Biochemist: A phenylalanine flanked by a proline and a glutamate marks this site, in a loop near the target's C-terminus. The target is a translation elongation factor-like protein from Mycosphaerellaceae: MSFGTVYTRAGNPRTIAIRAVAVENNLDIDYQNVGPAKGVGQEYLALNPLGKVPTLVRSDGFVLTECIAINLYLAQQNPKTSLLGSTPEQYATIVRWMSFVNNDVYDVLGGWFLPLIGRRPYNKESVLEHMDLTEKRLRMIENQLCKTRYLTGDELTLADLFVCGILASGFQCFFGEEWRESHPEFTRWCRDVYHQEIYQKALAPEKRGKLVEIKIAMPNEPFEDPTKIAR

The starting binder is a nanobody: EVQLVESGGGLVQPGGSLRLSCTTSTSLYEIYRVGWYRQAPGKQRELVASIIGDLFDKYADSMKGRFTISRDNARNTVFLEMNNLTTEDTAVYYCNAYVITERGERLHYWGQGTQVTVSS

The two are predicted to dock like this:
């Protein structure tokens, strides 16, 4: 009865668009959490040798890895979908934005953010360099959204769902009030996409609702160890 | 000022489970990080787990795989689910909130703690 299983991790940003497309196309998918790559068991490694998520396993045994491929495949299960554009050029542009954010943005974002939360060694010069590289890439998104309502034109596509799915959590950490004022079209766009029914249905019921937006951005320094503060 | 109230501690046998709760007086969206810490008698307070926003959880190496941190934003509550407890987990467990004020001040708030005792 089930279409298949998607292996993921709780809150994985690369899986949000997968959930949105699955709901939109009425695909009955079981989502299962797996541990970090070095902690996954041999059963999972047989499906994805790198131990990464997401991985789709269809009920008939077809296995597909890579988040962009899975998103495209699930969208195509509705042959009349508007999510993949109507021309080869539109399709290519949708994939271009997905590839850009998944590869070019996410890599430099990791160099900025992961040291700040203790998942990589902290180096001030490197963190600031990655912050600047991230901003350059986010500015490209802002500049496009100054020209079009959505990333590829006037209509929502998989590009918007995927990019918003990866970047919306930044409003909880880095996209504070000052940042939003300097990126007004990105902010307008992300609020629009996040609150659409297709996106909201992709969220767990307890996380649905208004996009959470902090006022003051997280500092570009690691959190201080509170056990060593004289209080 | 943020007030934190821990609950859910108690006596449990080795191999048992407990769920700790930390309720905050302000919205969790105004708190940058919530962490669970513990202090056994005669030892220094140490990190157990922390979470930033909804997504960025971190665990001390010795707790990996046994403990899970999560948050319920509607109830302003952060949970610590503790499984496969051993006598070495006996401690007072404290919740800590990290807040950044509009002036850029970095402040930490602590709760009063909840006792967890694991004994045969």
């Amino acid at each position: 009865m089930s279409f298949g299983t998607v292996y993921t991790r709780a809150g994985n940003p690369r899986t949000i668009a997968i959930r949105a497309v699955a709901v939109e196309n009425n695909l009955d998918i079981d989502y299962q959490n797996v541990g970090p790559a070095k902690g996954v068991g041999q059963e999972y490694l047989a499906l994805n040798p790198l131990g990464k998520v997401p991985t789709l396993v269809r009920s008939d045994g077809f296995v597909l890895t890579e988040c962009i491929a899975i998103n495209l495949y699930l969208a195509q299960q509705n042959p009349k979908t508007s999510l993949l554009g109507s021309t080869p050029e539109q399709y290519a542009t949708i994939v271009r934005w997905m590839s850009f954010v998944n590869n070019d943005v996410y890599d430099v974002l990791g160099g900025w953010f992961l040291p700040l939360i203790g998942r990589r060694p902290y180096n001030k010069e490197s963190v600031l360099e990655h912050m600047d590289l991230t901003e350059k890439r986010l500015r490209m998104i802002e500049n496009q959204l100054c020209k079009t309502r959505y990333l590829t034109g006037d209509e929502l596509t998989l590009a918007d769902l995927f990019v918003c799915g990866i970047l919306a959590s930044g409003f909880q950490c880095f996209f504070g009030e000052e940042w939003r004022e300097s990126h007004p079209e990105f902010t307008r766009w992300c609020r629009d996409v996040y609150h659409q029914e297709i996106y909201q249905k992709a969220l767990a019921p307890e996380k649905r609702g208004k996009l959470v937006e902090i006022k003051i951005a997280m500092p570009n320094e690691p959190f201080e160890d509170p056990t060593k503060i004289a209080r | 000022e943020v007030q934190l109230v821990e609950s859910g501690g108690g006596l449990v046998q080795p191999g048992g489970s407990l769920r700790l709760s930390c309720t905050t007086s302000t919205s969790l969206y105004e708190i940058y990080r919530v962490g669970w810490y513990r202090q056994a008698p005669g030892k220094q307070r140490e990190l157990v787990a922390s979470i930033i926003g909804d997504l960025f959880d971190k665990y001390a190496d010795s707790m990996k795989g046994r403990f899970t941190i999560s948050r319920d934003n509607a109830r302003n509550t952060v949970f610590l689910e503790m499984n496969n407890l051993t006598t070495e987990d006996t401690a007072v467990y404290y919740c800590n909130a990290y807040v950044i004020t509009e002036r850029g001040e970095r402040l930490h708030y602590w709760g009063q703690g909840t006792q967890v005792t694991v004994s045969s």

Structural biologist: Every structure and binding outcome here is computed, with nothing measured. Numbering runs sequentially along each chain, without an antibody scheme, and each round's replacements go into the running best nanobody.

Biochemist: Is the p.Gly53Lys + p.Asp54Tyr + p.Tyr98Phe variant a poorer binder than the start?

Structural biologist: Yes, it is predicted to be far poorer. In the start's CDR2, Gly53 grazes target Gln172 and Asp54 hydrogen-bonds to it, while Tyr98 in CDR3 rests against target Phe223. The variant has no reliable placement, so crowding around Gln172 is only a guess.

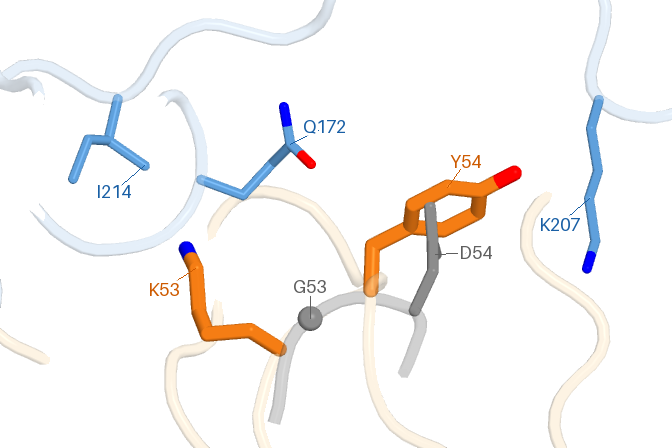
Here p.Asp54Tyr + p.Gly53Lys appears with old side chains gray, new ones orange, and target Gln172, Lys207 and Ile214 blue. Only one of the repeated predictions is pictured each time, with dashes for its possible hydrogen bonds; the text follows the consensus of the predictions, so the two can differ.

Biochemist: Would p.Glu102Gly be a gain or a loss for binding?

Structural biologist: Neither one, as modelled, so the start stays. Binder Glu102 forms a salt bridge with target Lys215, whereas glycine merely brushes neighboring Ile216. That bridge appears dispensable.

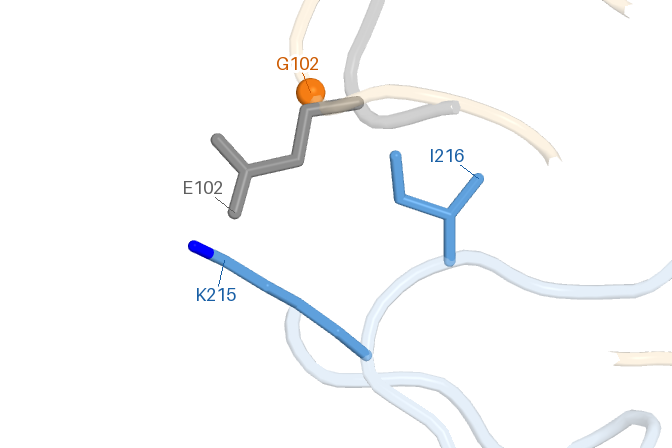
The p.Glu102Gly replacement is shown with target Lys215 and Ile216.

Biochemist: I'm worried p.Asp54Lys + p.Asp57Ser + p.Tyr98Glu might wreck binding. Should I be?

Structural biologist: Yes, binding is predicted to worsen greatly, and no dependable complex emerges. The binder gives up Asp54, which bonds to target Gln172, Asp57, which pairs with target Arg119, and the ring against target Phe223. Their shares of the loss can't be separated.

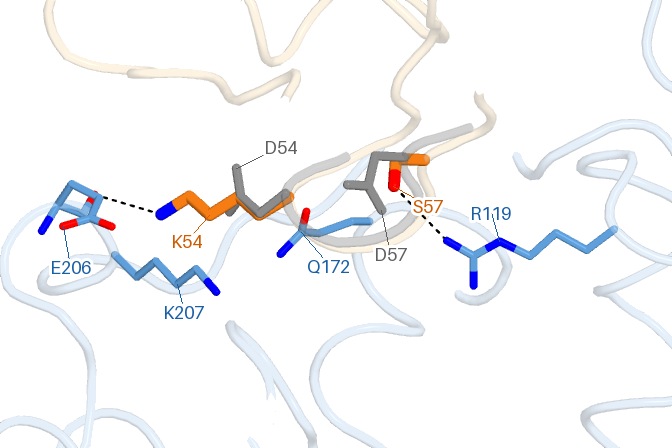
Target Arg119, Gln172, Glu206 and Lys207 are drawn around p.Asp54Lys + p.Asp57Ser.

Biochemist: Does p.Ile52Tyr + p.Asp54Thr + p.Leu55Glu + p.Tyr98Asn make a poorer binder?

Structural biologist: No, an equivalent one by prediction, and it isn't kept. Binder Thr54 preserves the hydrogen bonds to target Gln172, suggesting that another small polar residue can serve. Tyr52 adds contact with target Met218, Glu55 shifts from target Gly11 to Ser169, and Asn98 lets go of target Phe223. Gains and losses may cancel.

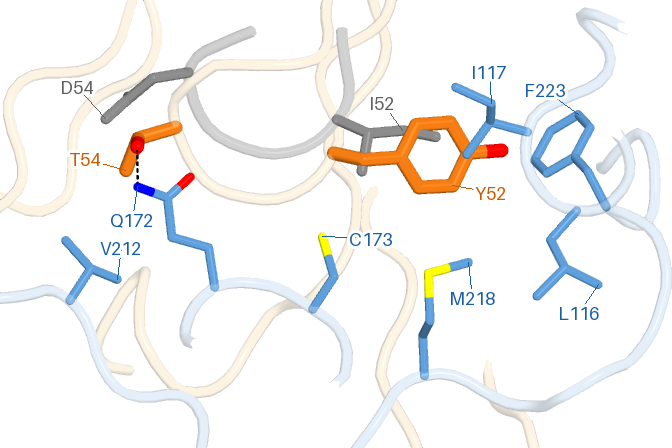
This view shows p.Ile52Tyr + p.Asp54Thr with target Ile117, Gln172, Met218 and Phe223.

Biochemist: Is p.Asp57Asn a gain or a loss?

Structural biologist: Neither, in the predictions, so the start remains the running best. Asparagine loses the salt bridge to target Arg119 but retains the backbone hydrogen bond, so the charge seems unnecessary.

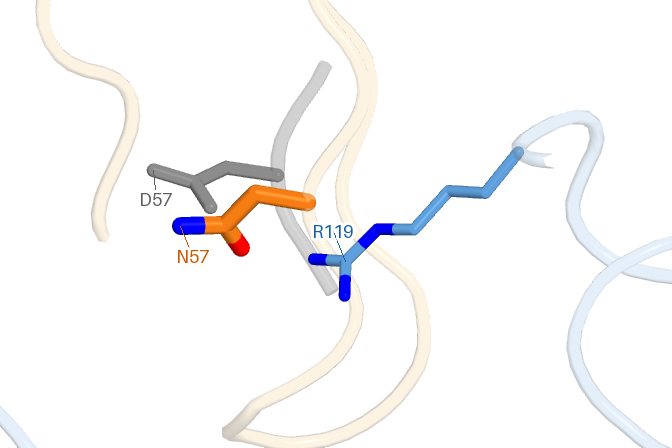
The p.Asp57Asn replacement appears beside target Arg119.

Biochemist: Should I worry about p.Tyr32Phe + p.Asp54Leu + p.Phe56Tyr + p.Ile100Thr?

Structural biologist: Yes, predicted binding worsens, and the placement becomes uncertain. Beforehand, binder Tyr32 hydrogen-bonds to the backbone of target Ile216, Phe56 nestles among target Phe113, Ile117 and Cys173, and Ile100 meets target Pro219. Removing polar groups at 32 and 54, or adding them at the greasy contacts, could each be costly.

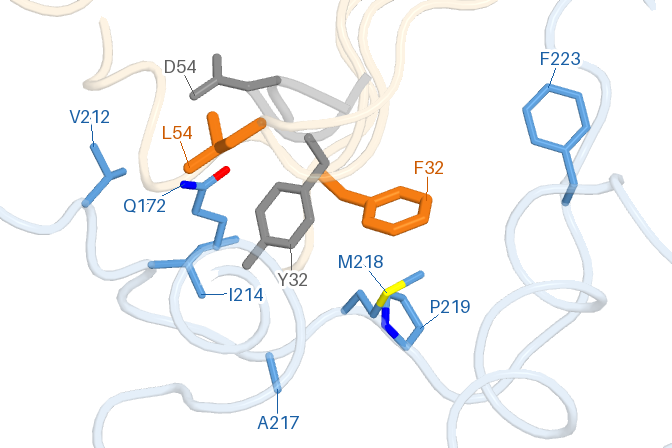
Target Gln172, Ile214, Ala217 and Met218 accompany p.Tyr32Phe + p.Asp54Leu.

Biochemist: Is p.Tyr29Ser + p.Asp57Thr + p.Tyr98Leu + p.His108Tyr poorer than the running best?

Structural biologist: No, it is a better binder as computed, and all four carry forward. Binder Tyr108 keeps histidine's contacts with target Pro226 and Ile229 and also reaches Glu224. Thr57 holds the backbone bond to target Arg119. Ser29 only skims target Val212, and Leu98 has no steady partner. The larger ring at 108 may help, but nothing isolates it.

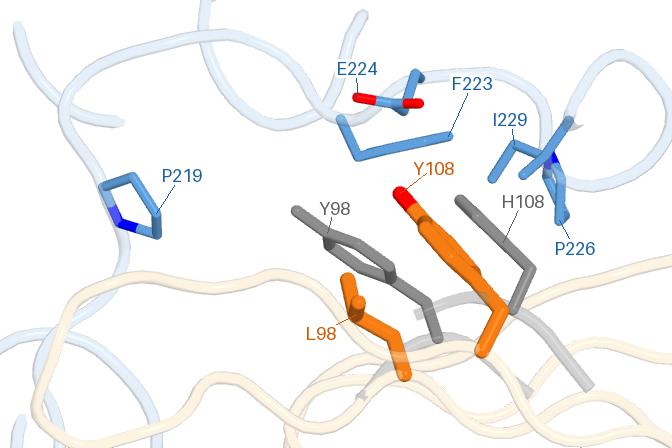
Here p.His108Tyr + p.Tyr98Leu appears with target Phe223, Glu224, Pro226 and Ile229.

Biochemist: Would p.Arg106Glu be a gain or a loss?

Structural biologist: Neither one is predicted, so it isn't adopted. Arginine's salt bridge to target Glu221 and hydrogen bond to the Pro222 backbone disappear, while binder Glu106 and Ile100 settle against target Phe223. It looks like an even trade.

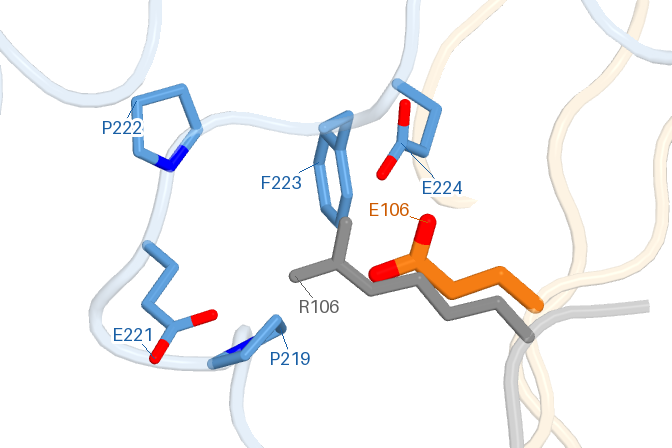
The p.Arg106Glu replacement is drawn with target Glu221, Pro222, Phe223 and Glu224.

Biochemist: Might p.Phe56Leu + p.Glu102Trp + p.Arg106Asp wreck binding?

Structural biologist: Yes, it is expected to fall sharply, with no trustworthy bound arrangement. In the running best, Phe56 lies against target Phe113, Ser169 and Cys173. The salt bridges from binder positions 102 and 106 each seem expendable alone, so I suspect the missing ring, though bulky tryptophan or short aspartate could also be responsible.

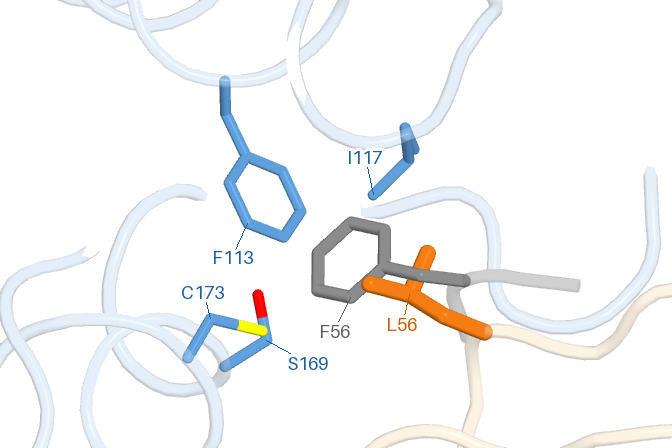
Target Phe113, Ile117, Ser169 and Cys173 are shown around p.Phe56Leu.

Biochemist: Is the p.Ser29Asp + p.Gly53Leu + p.Tyr108Asp variant a poorer binder?

Structural biologist: Yes, poorer in the model. Binder Leu53 presses on target Gln172 and Cys173, and Asp54 loses its hydrogen bonds to that glutamine, perhaps displaced by the added bulk. Asp29 touches target Val212, but Asp108 keeps only target Pro226 from tyrosine's partners, another plausible cost.

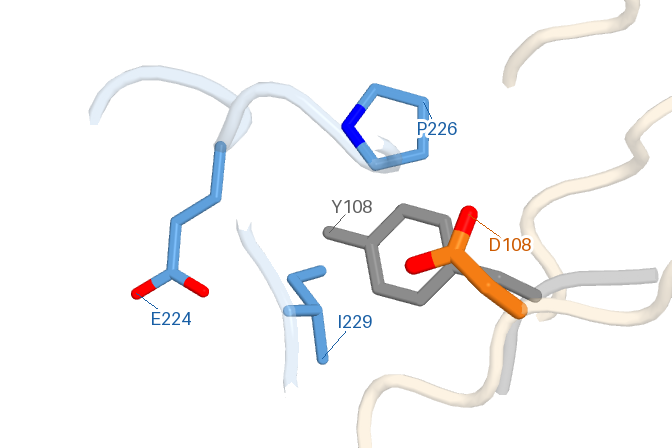
This view shows p.Tyr108Asp with target Glu224, Pro226 and Ile229.

Biochemist: Is p.Tyr32Ser a gain or a loss for binding?

Structural biologist: A predicted gain, and it joins the running best. Tyrosine leans on target Met218, whereas serine hardly reaches target Ile214 and Ile216. Elsewhere, binder Ser29 gains a backbone-to-backbone hydrogen bond with target Lys215, Ile52 regains target Phe223, and framework Arg71 bonds to target Gln172. I infer that removing the ring lets the nanobody seat better.

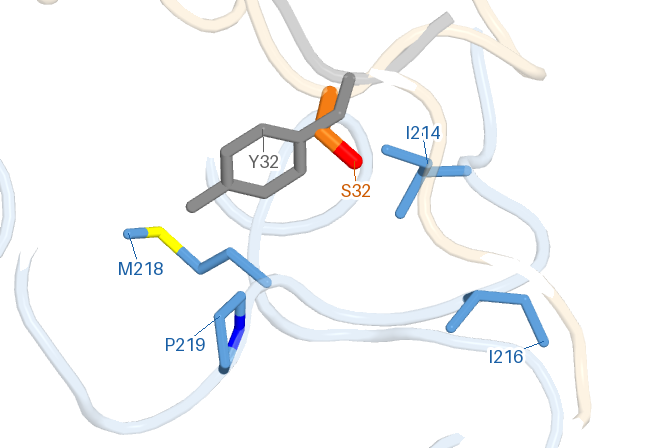
The p.Tyr32Ser replacement appears with target Ile214, Ile216, Met218 and Pro219.

Biochemist: I'm worried about p.Glu30Asp + p.Val99Ser + p.Arg106Glu. Should I be?

Structural biologist: No, it is predicted to enhance binding, and all three are kept. Binder Asp30 forms a salt bridge with target Lys215, where glutamate has no stable contact. Position 99 has no steady partner either way. Glu106 trades arginine's salt bridges for contact with target Phe223, despite the like charge of nearby Glu224. That replacement is neutral alone in an earlier round, so Asp30 is my tentative explanation.

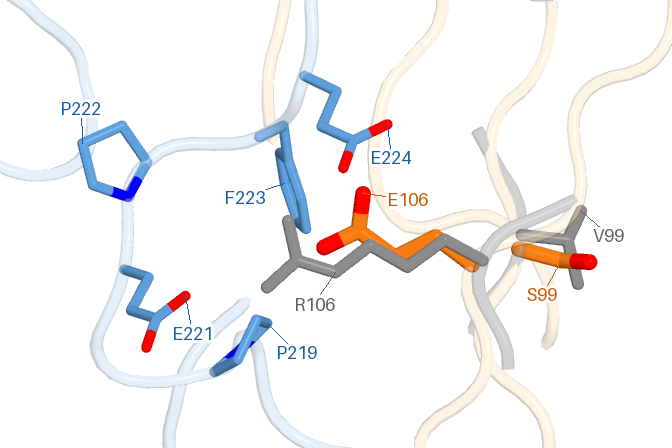
Target Glu221, Phe223 and Glu224 are drawn with p.Arg106Glu + p.Val99Ser.

Biochemist: Does p.Ser29Tyr + p.Asp30Glu + p.Leu98Tyr give a poorer binder?

Structural biologist: Yes, far poorer by computation, with no convincing placement. It replaces binder Ser29 and Asp30, which hold target Lys215, and Leu98, which by now touches target Phe223. All three restore starting residues, so what a position tolerates probably depends on its surroundings.

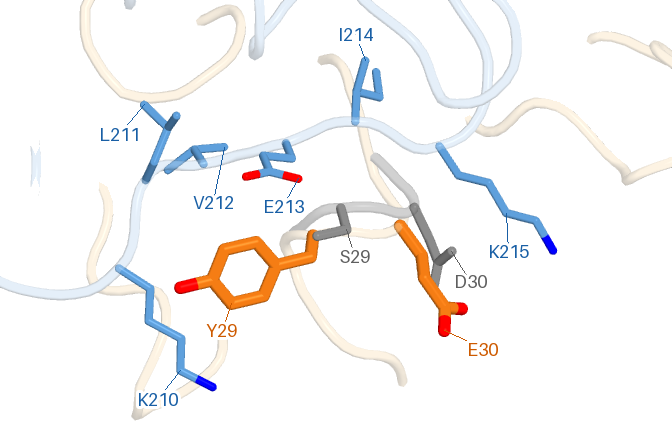
Here p.Ser29Tyr + p.Asp30Glu appears along target Val212, Glu213, Ile214 and Lys215.

Biochemist: Would p.Leu28Phe + p.Ile31Glu + p.Glu106Phe be a gain or a loss?

Structural biologist: A large predicted loss. In the running best, Leu28 and Ile31 just graze target Ile214, and Glu106 lies against target Phe223. Extra bulk or charge near that isoleucine might fit badly, but without a credible model of the variant complex, the contacts can't settle it.

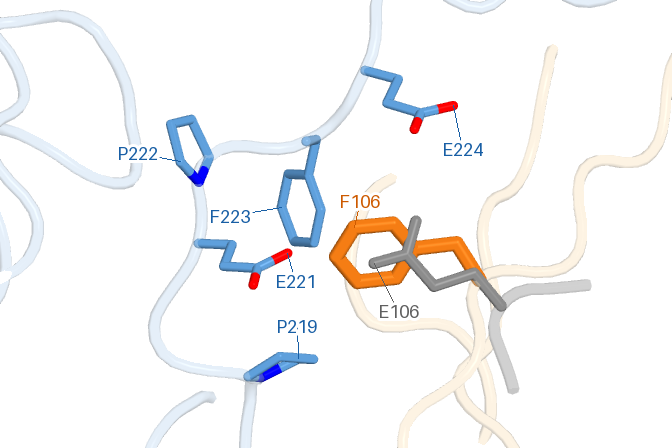
The p.Glu106Phe replacement is shown with target Pro219, Phe223 and Glu224.

Biochemist: Should I fear for binding with p.Ile31Leu + p.Ile100Ala + p.Glu106Met?

Structural biologist: Yes, modelled binding is much worse. Binder Leu31 still skims target Ile214, and Met106 touches target Pro219 and Phe223. Ala100 meets Pro219 but loses isoleucine's hold on target Ile216 and Phe223, while binder Phe56 slips off target Ile117. Lost hydrophobic bulk at 100 is a plausible cause, though not an isolated one.

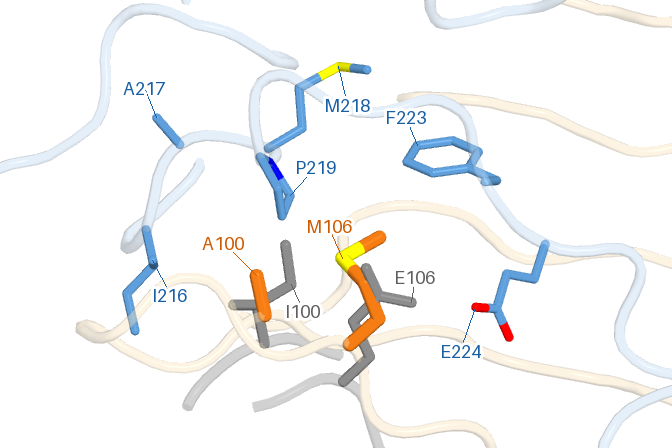
Target Ile216, Pro219 and Phe223 accompany p.Ile100Ala + p.Glu106Met.

Biochemist: Which design comes out best overall?

Structural biologist: The one carrying p.Tyr29Ser + p.Glu30Asp + p.Tyr32Ser + p.Asp57Thr + p.Tyr98Leu + p.Val99Ser + p.Arg106Glu + p.His108Tyr. It is predicted to bind far better than the start, with moderate confidence in its interface. Its sequence is: EVQLVESGGGLVQPGGSLRLSCTTSTSLSDISRVGWYRQAPGKQRELVASIIGDLFTKYADSMKGRFTISRDNARNTVFLEMNNLTTEDTAVYYCNALSITERGEELYYWGQGTQVTVSS

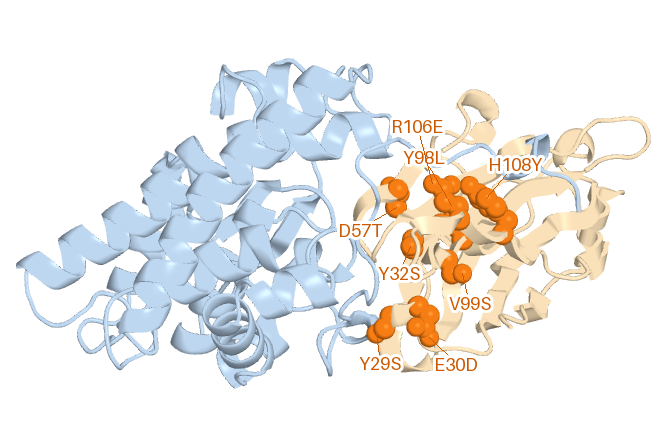
The whole final complex shows the target in pale blue and the binder in pale orange, with side chains that differ from the start as orange spheres.

Biochemist: So what does this target want from a binder?

Structural biologist: The predictions favor surrounding target Phe223, with aliphatic binder residues Ile52, Leu98 and Ile100 among its neighbors, and setting aromatic Tyr37, Tyr108 and Trp110 against target Pro226. In CDR1 they favor small polar residues, with Ser29 and Asp30 engaging target Lys215, and serine at 32, the only gain traced to a single replacement. In CDR2 they favor glycine at 53, a small hydrogen-bonding residue at 54 for target Gln172, and phenylalanine at 56 for the hydrophobic patch around target Phe113.

The starting salt bridges from binder positions 57, 102 and 106 each look optional. The predictions discourage bulk at 53 or 54, shrinking 56 or 100, aspartate at 108, and reverting 29, 30 and 98 together, though each of those warnings rests on combined replacements.